# Mutating an antibody against a pentapeptide repeat protein

The target is a pentapeptide repeat-containing protein from a Chloroflexota bacterium, possibly just one domain of it. The site spans strands, loops and short helices, mixing hydrophobic and charged side chains.

Target sequence: MWAHMIATTMLKTIPSDQALKRLSVGKPINTMWVTGLLNLDPLTVSRWLCGEDMRGIYQPIVIRGCYLDALDLARRTFYDRVELVDCRIERARFERAYFYTSLLIEDCVFKGDFSGQQMQSEGPIVFHNTVFTGYVDFSGATLRDDVNFLDVCFYGGTNLLYEMRDHCPERLGREVILRGCRFRSADVPDGLDTVRLGITPFLQSDSGRPES

Starting antibody Fv: VH: QVQLQQSDAELVKPGASVKISCKASGYEFRLHYMHWAKQKPEQGLEWIGYIFPLLDETKYNEKFKGKATLTADKSSSTAYMQLNSLTSEDSAVYFCKRSSSAHWGQGTTLTVSS VL: DIQMTQSPASLSVSVGETVTITCRASENILKYLAWYQQKQGKSPQLLVYAADRLEDGVPSRFSGSGSGTQYSLKINSLQSEDFGSYYCQHSVSLPHTFGGGTRLEIK

All structures and binding changes here come from computation, not experiment. Numbering is sequential along each chain, and residues without a heavy-chain or light-chain label belong to the target. Each mutant is compared with the parent sequence, the best design so far.

## Heavy-chain His32Tyr

Heavy-chain His32, in CDR-H1, touches Pro124 and Asp146 and hydrogen-bonds to Asp145. What does a larger ring do?

Prediction: A gain, and the mutation is carried forward. Tyrosine keeps those contacts and also lies against Asp145. Fuller packing probably outweighs the lost salt bridge between heavy-chain Arg98 and Asp145.

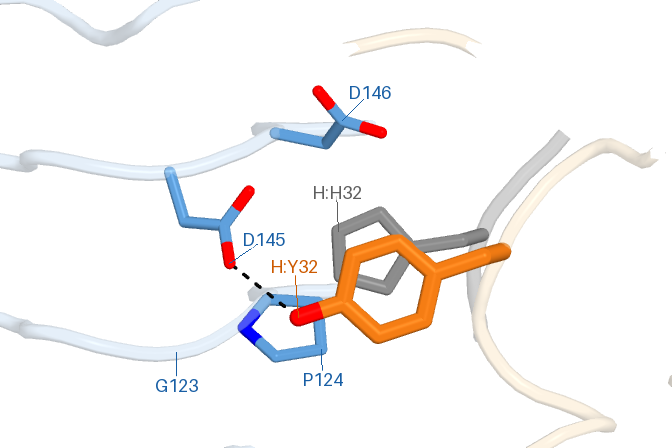
Heavy-chain His32Tyr with Pro124, Asp145 and Asp146, showing the old side chain in gray, the new in orange and target residues in blue. Only one of the repeated predictions is pictured each time, with dashes for its possible hydrogen bonds; the text goes by what most predictions agree on, which may be fewer bonds.

## Heavy-chain Phe52Glu, light-chain Tyr49Gly/Glu55Gln

Heavy-chain Phe52 covers Val126 and Leu150, while light-chain Tyr49 touches Arg174 and light-chain Glu55 salt-bridges it. What if all three change?

Prediction: A large loss, with no reliable pose. Giving up hydrophobic packing and both arginine contacts is a plausible cause, but no single mutation can be blamed.

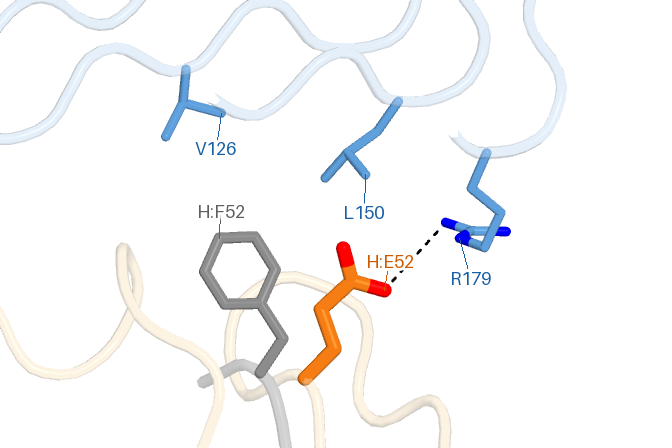
Heavy-chain Phe52Glu with Val126, Leu150 and Arg179.

## Light-chain Tyr49Trp

Light-chain Tyr49, a framework residue, rests against Arg174. How does tryptophan compare?

Prediction: Essentially no change, so tyrosine stays. Tryptophan also lies against Arg174, suggesting that either aromatic ring serves.

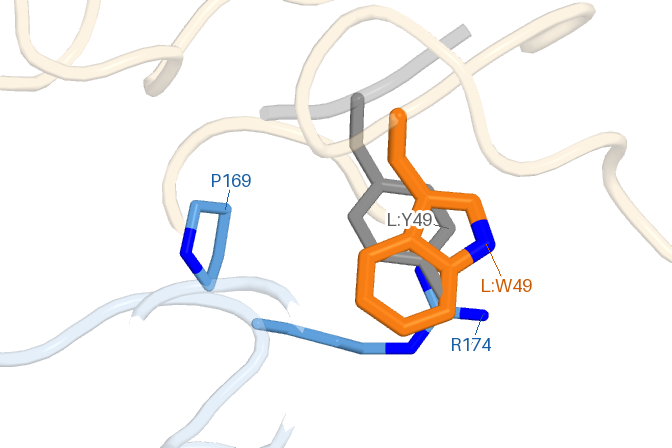
Light-chain Tyr49Trp with Pro169 and Arg174.

## Heavy-chain Glu28Leu/Ser101Phe, light-chain Tyr32Gln

Heavy-chain Glu28 hydrogen-bonds to Ser102. Heavy-chain Ser101 grazes Arg174, and light-chain Tyr32 brushes Met164 and Val176. What follows from replacing them?

Prediction: The combination is computed to be favorable and joins the parent sequence. Leucine meets Thr101 and phenylalanine rests on Glu175, while glutamine remains marginal. The added packing may help, though the contributions cannot be separated.

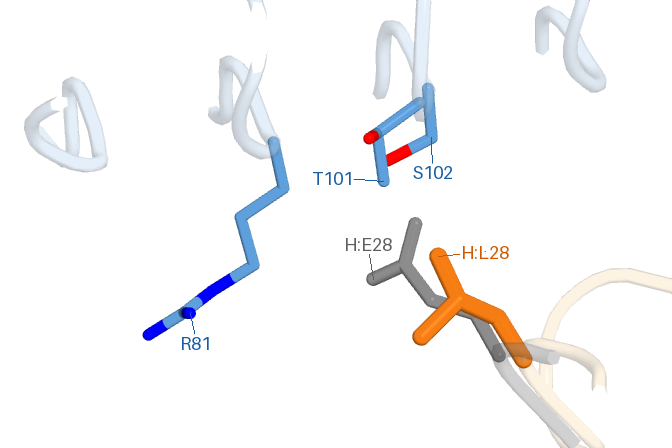
Heavy-chain Glu28Leu with Arg81, Thr101 and Ser102.

## Heavy-chain Glu57Tyr

Heavy-chain Glu57, in CDR-H2, touches and salt-bridges Arg179. How does a ring fare there?

Prediction: A loss. Tyrosine still touches Arg179 but cannot pair with its charge, which probably explains the decline.

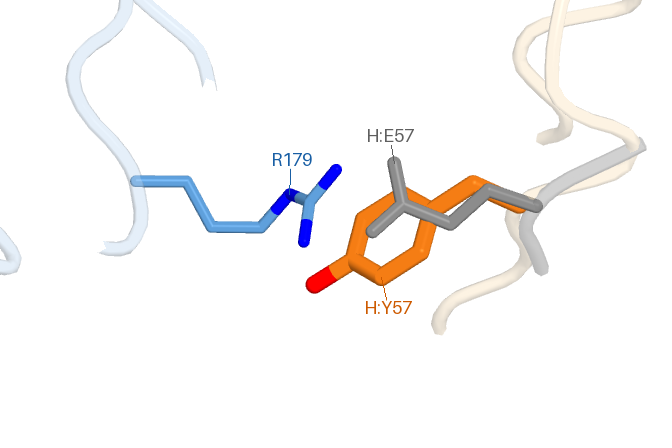
Heavy-chain Glu57Tyr with Arg179.

## Heavy-chain Leu31Tyr/Tyr32Leu

Both residues touch Pro124, and heavy-chain Tyr32 also engages Asp145 and Asp146. What happens when they trade places?

Prediction: The swap is strongly unfavorable, and the pose shifts. The new tyrosine reaches Leu104 and Val126 and hydrogen-bonds to Glu106 and Asn148, but leucine keeps only Pro124. Losing the aspartate contacts, along with heavy-chain Arg30's salt bridge to Glu83, likely outweighs the additions.

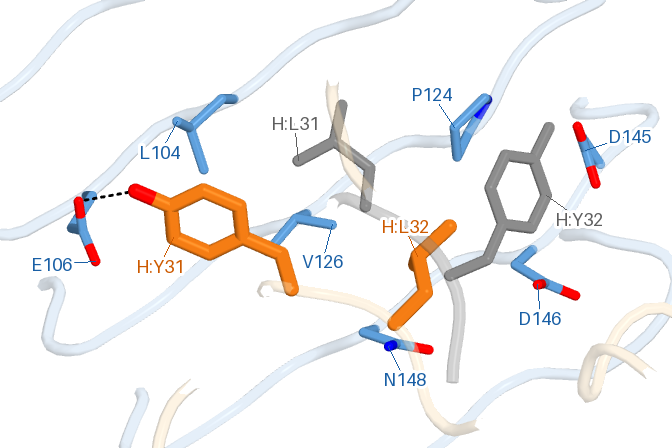
Heavy-chain Leu31Tyr/Tyr32Leu with Glu106, Pro124, Asp145 and Asp146.

## Light-chain Glu27Tyr

Light-chain Glu27, in CDR-L1, salt-bridges Arg196 but sits near the like-charged Asp193. What does removing its charge do?

Prediction: Binding is about the same, and glutamate stays. Tyrosine leans on Arg196, so new packing and relieved repulsion may offset the missing salt bridge.

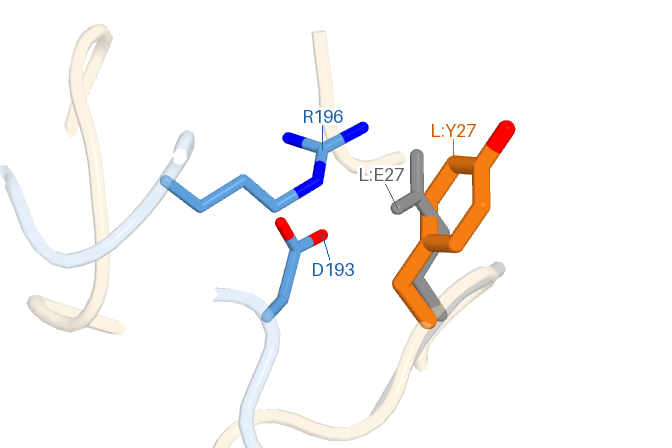
Light-chain Glu27Tyr with Asp193 and Arg196.

## Heavy-chain Ser100Asp/Phe101Gly

In CDR-H3, heavy-chain Ser100 hydrogen-bonds to Asp145 and Asp146, with backbone hydrogen bonds to Arg174 and Glu175. Heavy-chain Phe101 touches Glu175. How do aspartate and glycine compare?

Prediction: A large loss. The new aspartate pairs with Arg174 but crowds Asp145 with like charge, and glycine has no lasting contact. One salt bridge apparently cannot replace the hydrogen bonds and ring.

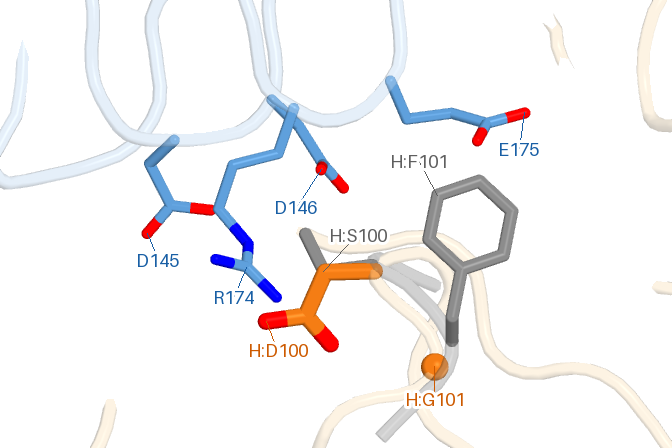
Heavy-chain Ser100Asp/Phe101Gly with Asp145, Asp146, Arg174 and Glu175.

## Light-chain Tyr49Gln

Light-chain Tyr49 lies against Arg174. What does a flexible amide do instead?

Prediction: The mutation is unfavorable. Glutamine hydrogen-bonds to Arg174, but the packing goes, as does heavy-chain Phe101's contact with Glu175. Since tryptophan is tolerated, an aromatic face seems to matter.

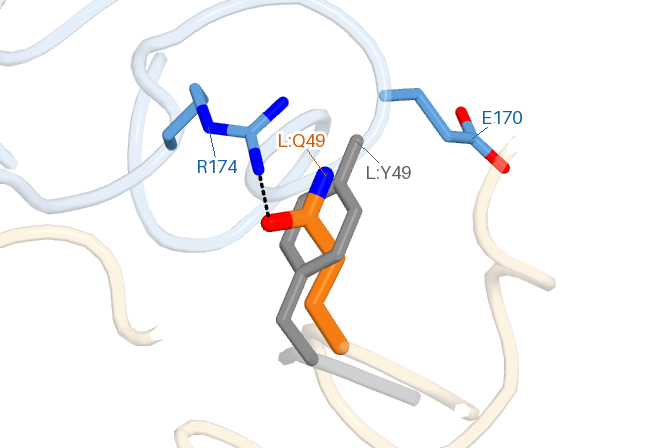
Light-chain Tyr49Gln with Glu170 and Arg174.

## Heavy-chain Leu31Tyr/Tyr32His

Heavy-chain Leu31 touches Pro124, and heavy-chain Tyr32 spans Pro124, Asp145 and Asp146. What about tyrosine followed by the original histidine?

Prediction: A loss. The new tyrosine hydrogen-bonds to Glu83 and touches Ser102, Pro124 and Val126. Histidine bonds to both aspartates but no longer rests against Asp145. This fits the earlier preference for tyrosine at heavy-chain position 32, although heavy-chain Leu31Tyr may contribute.

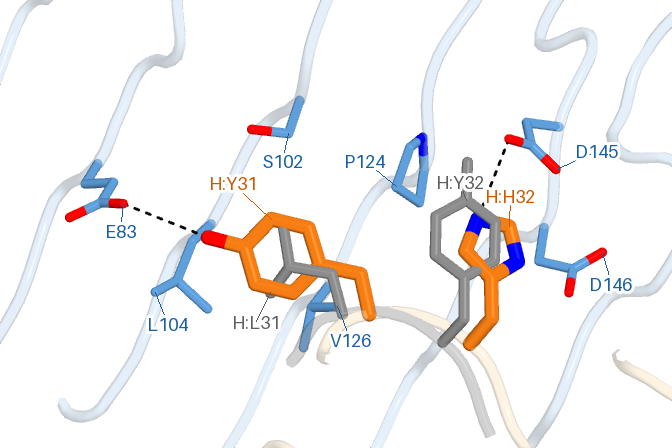
Heavy-chain Leu31Tyr/Tyr32His with Glu83, Pro124, Asp145 and Asp146.

## Heavy-chain Leu28Asp, light-chain Leu94Pro

Heavy-chain Leu28 touches Thr101, while light-chain Leu94, in CDR-L3, has no stable target contact. What do these mutations bring?

Prediction: A gain, and both enter the parent sequence. Neither new residue holds a target contact, so direct interactions do not explain it. The effect may be indirect: heavy-chain Phe52 now meets Val126, light-chain Leu30 reaches Leu192, and light-chain Tyr49 hydrogen-bonds to Arg174.

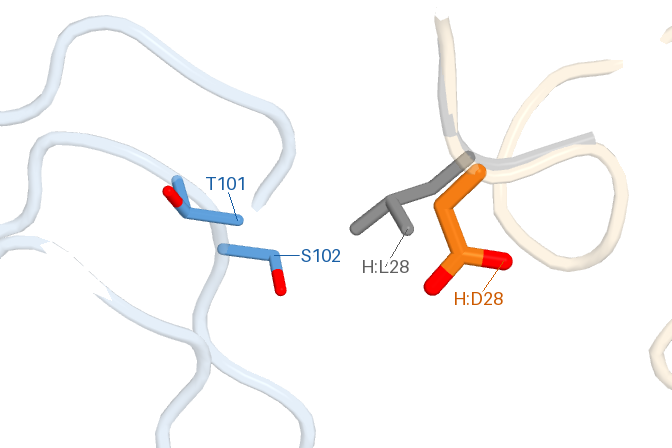
Heavy-chain Leu28Asp with Thr101 and Ser102.

## Heavy-chain Ser99Arg/Phe101Leu, light-chain Tyr49Gly

Heavy-chain Ser99 hydrogen-bonds to Asp146, heavy-chain Phe101 touches Glu175, and light-chain Tyr49 holds Arg174. How does this trio of mutations fare?

Prediction: It is strongly unfavorable. The new arginine salt-bridges Glu175 and touches Ile177, but leucine and glycine lose hold of the target. Removing both rings and weakening heavy-chain Ser100's hydrogen-bond network probably costs more than arginine supplies.

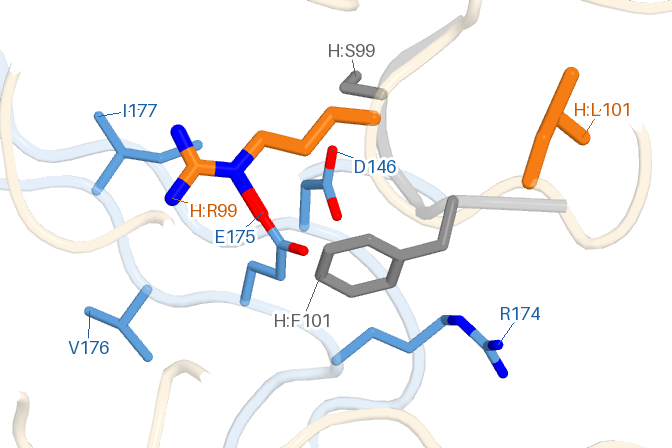
Heavy-chain Ser99Arg/Phe101Leu with Asp146, Arg174, Glu175 and Ile177.

## Heavy-chain Tyr32Gly/Tyr33Asp/Leu55Ile

Heavy-chain Tyr32 covers Pro124, Asp145 and Asp146, heavy-chain Tyr33 touches Ile177, and heavy-chain Leu55 meets His128. What results here?

Prediction: A large loss. Glycine makes no stable contact, the new aspartate approaches the like-charged Asp146, and isoleucine only skims the surface. Lost packing and repulsion likely share the blame.

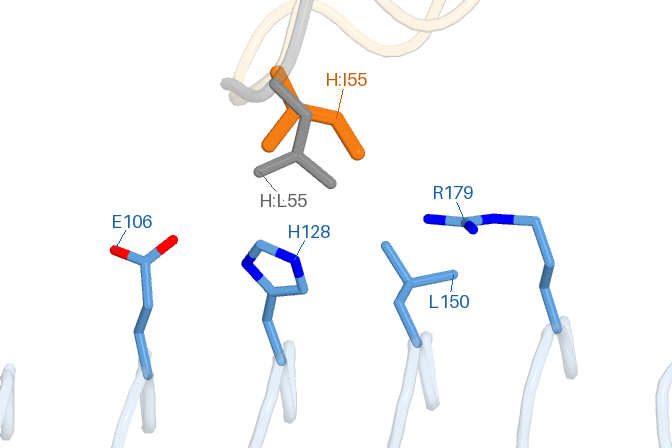
Heavy-chain Leu55Ile with His128, Leu150 and Arg179.

## Heavy-chain Tyr33Lys/Ser100Ile

Heavy-chain Tyr33 rests on Ile177, and heavy-chain Ser100 bonds to Asp145, Asp146, Arg174 and Glu175. How do lysine and isoleucine perform?

Prediction: Binding falls sharply. Lysine only brushes Asn148 and Ile177, and isoleucine, lacking a hydroxyl, merely grazes Glu175. Neither appears to replace what it removes.

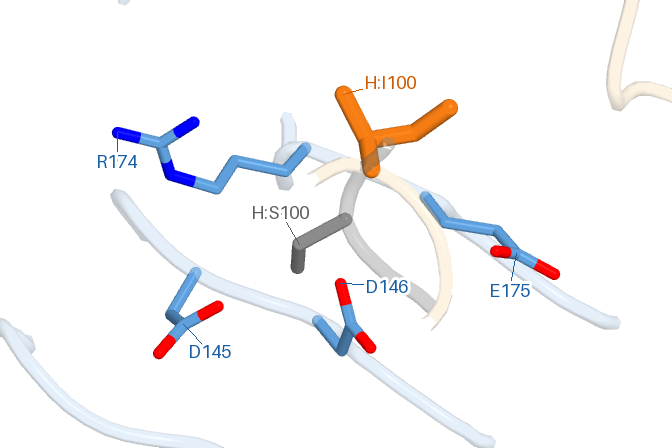
Heavy-chain Ser100Ile with Asp145, Asp146, Arg174 and Glu175.

## Heavy-chain Arg30Tyr/Phe101Tyr, light-chain Ser91His

Heavy-chain Arg30 salt-bridges Glu83 near the like-charged Arg81. Heavy-chain Phe101 touches Glu175, which light-chain Ser91 just reaches. What do the new rings do?

Prediction: The set is unfavorable. Heavy-chain Tyr30 hydrogen-bonds to Glu83, heavy-chain Tyr101 touches Arg174 and Glu175, and histidine meets Glu175. The missing salt bridge is a possible cause, but no mutant isolates it.

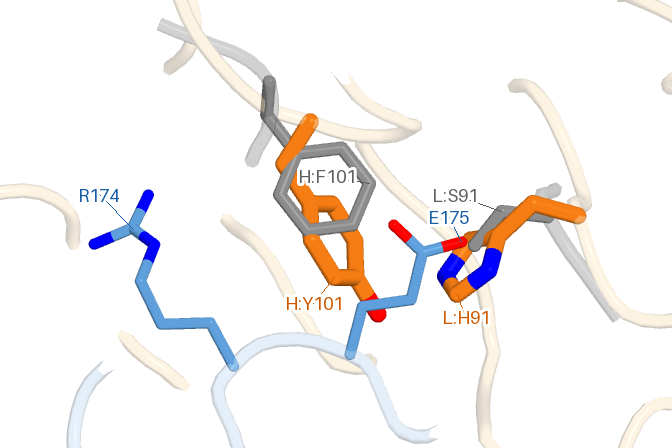
Heavy-chain Phe101Tyr and light-chain Ser91His with Arg174 and Glu175.

## Heavy-chain Phe52Met/Glu57Asp/Ser100Arg

Heavy-chain Phe52 covers Val126 and Leu150, heavy-chain Glu57 pairs with Arg179, and heavy-chain Ser100 bonds to Asp145, Asp146, Arg174 and Glu175. What follows these mutations?

Prediction: A large loss. Methionine keeps only Val126, while aspartate preserves the Arg179 salt bridge. The new arginine pairs with Glu175 and reaches Val176 and Ile177 but abandons Asp145 and Asp146, a likely part of the cost.

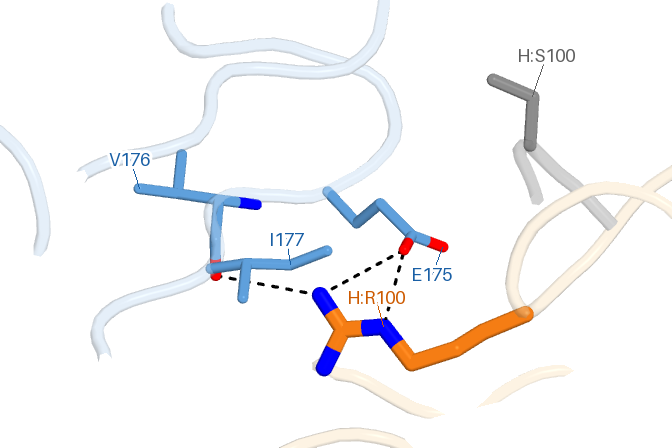
Heavy-chain Ser100Arg with Glu175, Val176 and Ile177, the old binder overlaid on the new pose.

## What the predictions favor

The best design carries heavy-chain Glu28Asp/His32Tyr/Ser101Phe and light-chain Tyr32Gln/Leu94Pro. It shows a large predicted gain over the start, with a confidently modelled interface.

Final sequence: VH: QVQLQQSDAELVKPGASVKISCKASGYDFRLYYMHWAKQKPEQGLEWIGYIFPLLDETKYNEKFKGKATLTADKSSSTAYMQLNSLTSEDSAVYFCKRSSFAHWGQGTTLTVSS VL: DIQMTQSPASLSVSVGETVTITCRASENILKQLAWYQQKQGKSPQLLVYAADRLEDGVPSRFSGSGSGTQYSLKINSLQSEDFGSYYCQHSVSPPHTFGGGTRLEIK

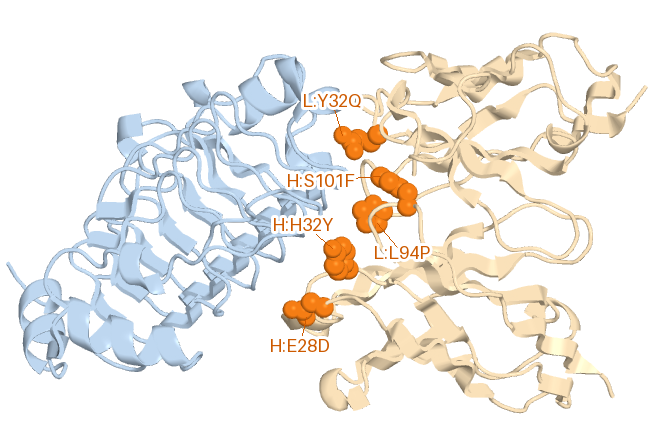
The final complex, with the target pale blue, the binder pale orange and side chains that differ from the start as orange spheres.

Single mutations give the clearest guidance. The predictions favor tyrosine at heavy-chain position 32 against Pro124, Asp145 and Asp146, an acid at heavy-chain 57 facing Arg179, and an aromatic ring at light-chain 49 against Arg174. Light-chain 27 accepts glutamate or tyrosine.

Combined mutations suggest, less firmly, keeping the small hydroxyl side chains of heavy-chain Ser99 and Ser100 beside the target's aspartates. They also support rings at heavy-chain 33, 52 and 101, against Ile177, Val126/Leu150 and Glu175 respectively, and heavy-chain Arg30 opposite Glu83.

The predictions argue against stripping these rings away, placing acids next to Asp145 or Asp146, and trading the CDR-H3 hydrogen-bond network for a new salt bridge.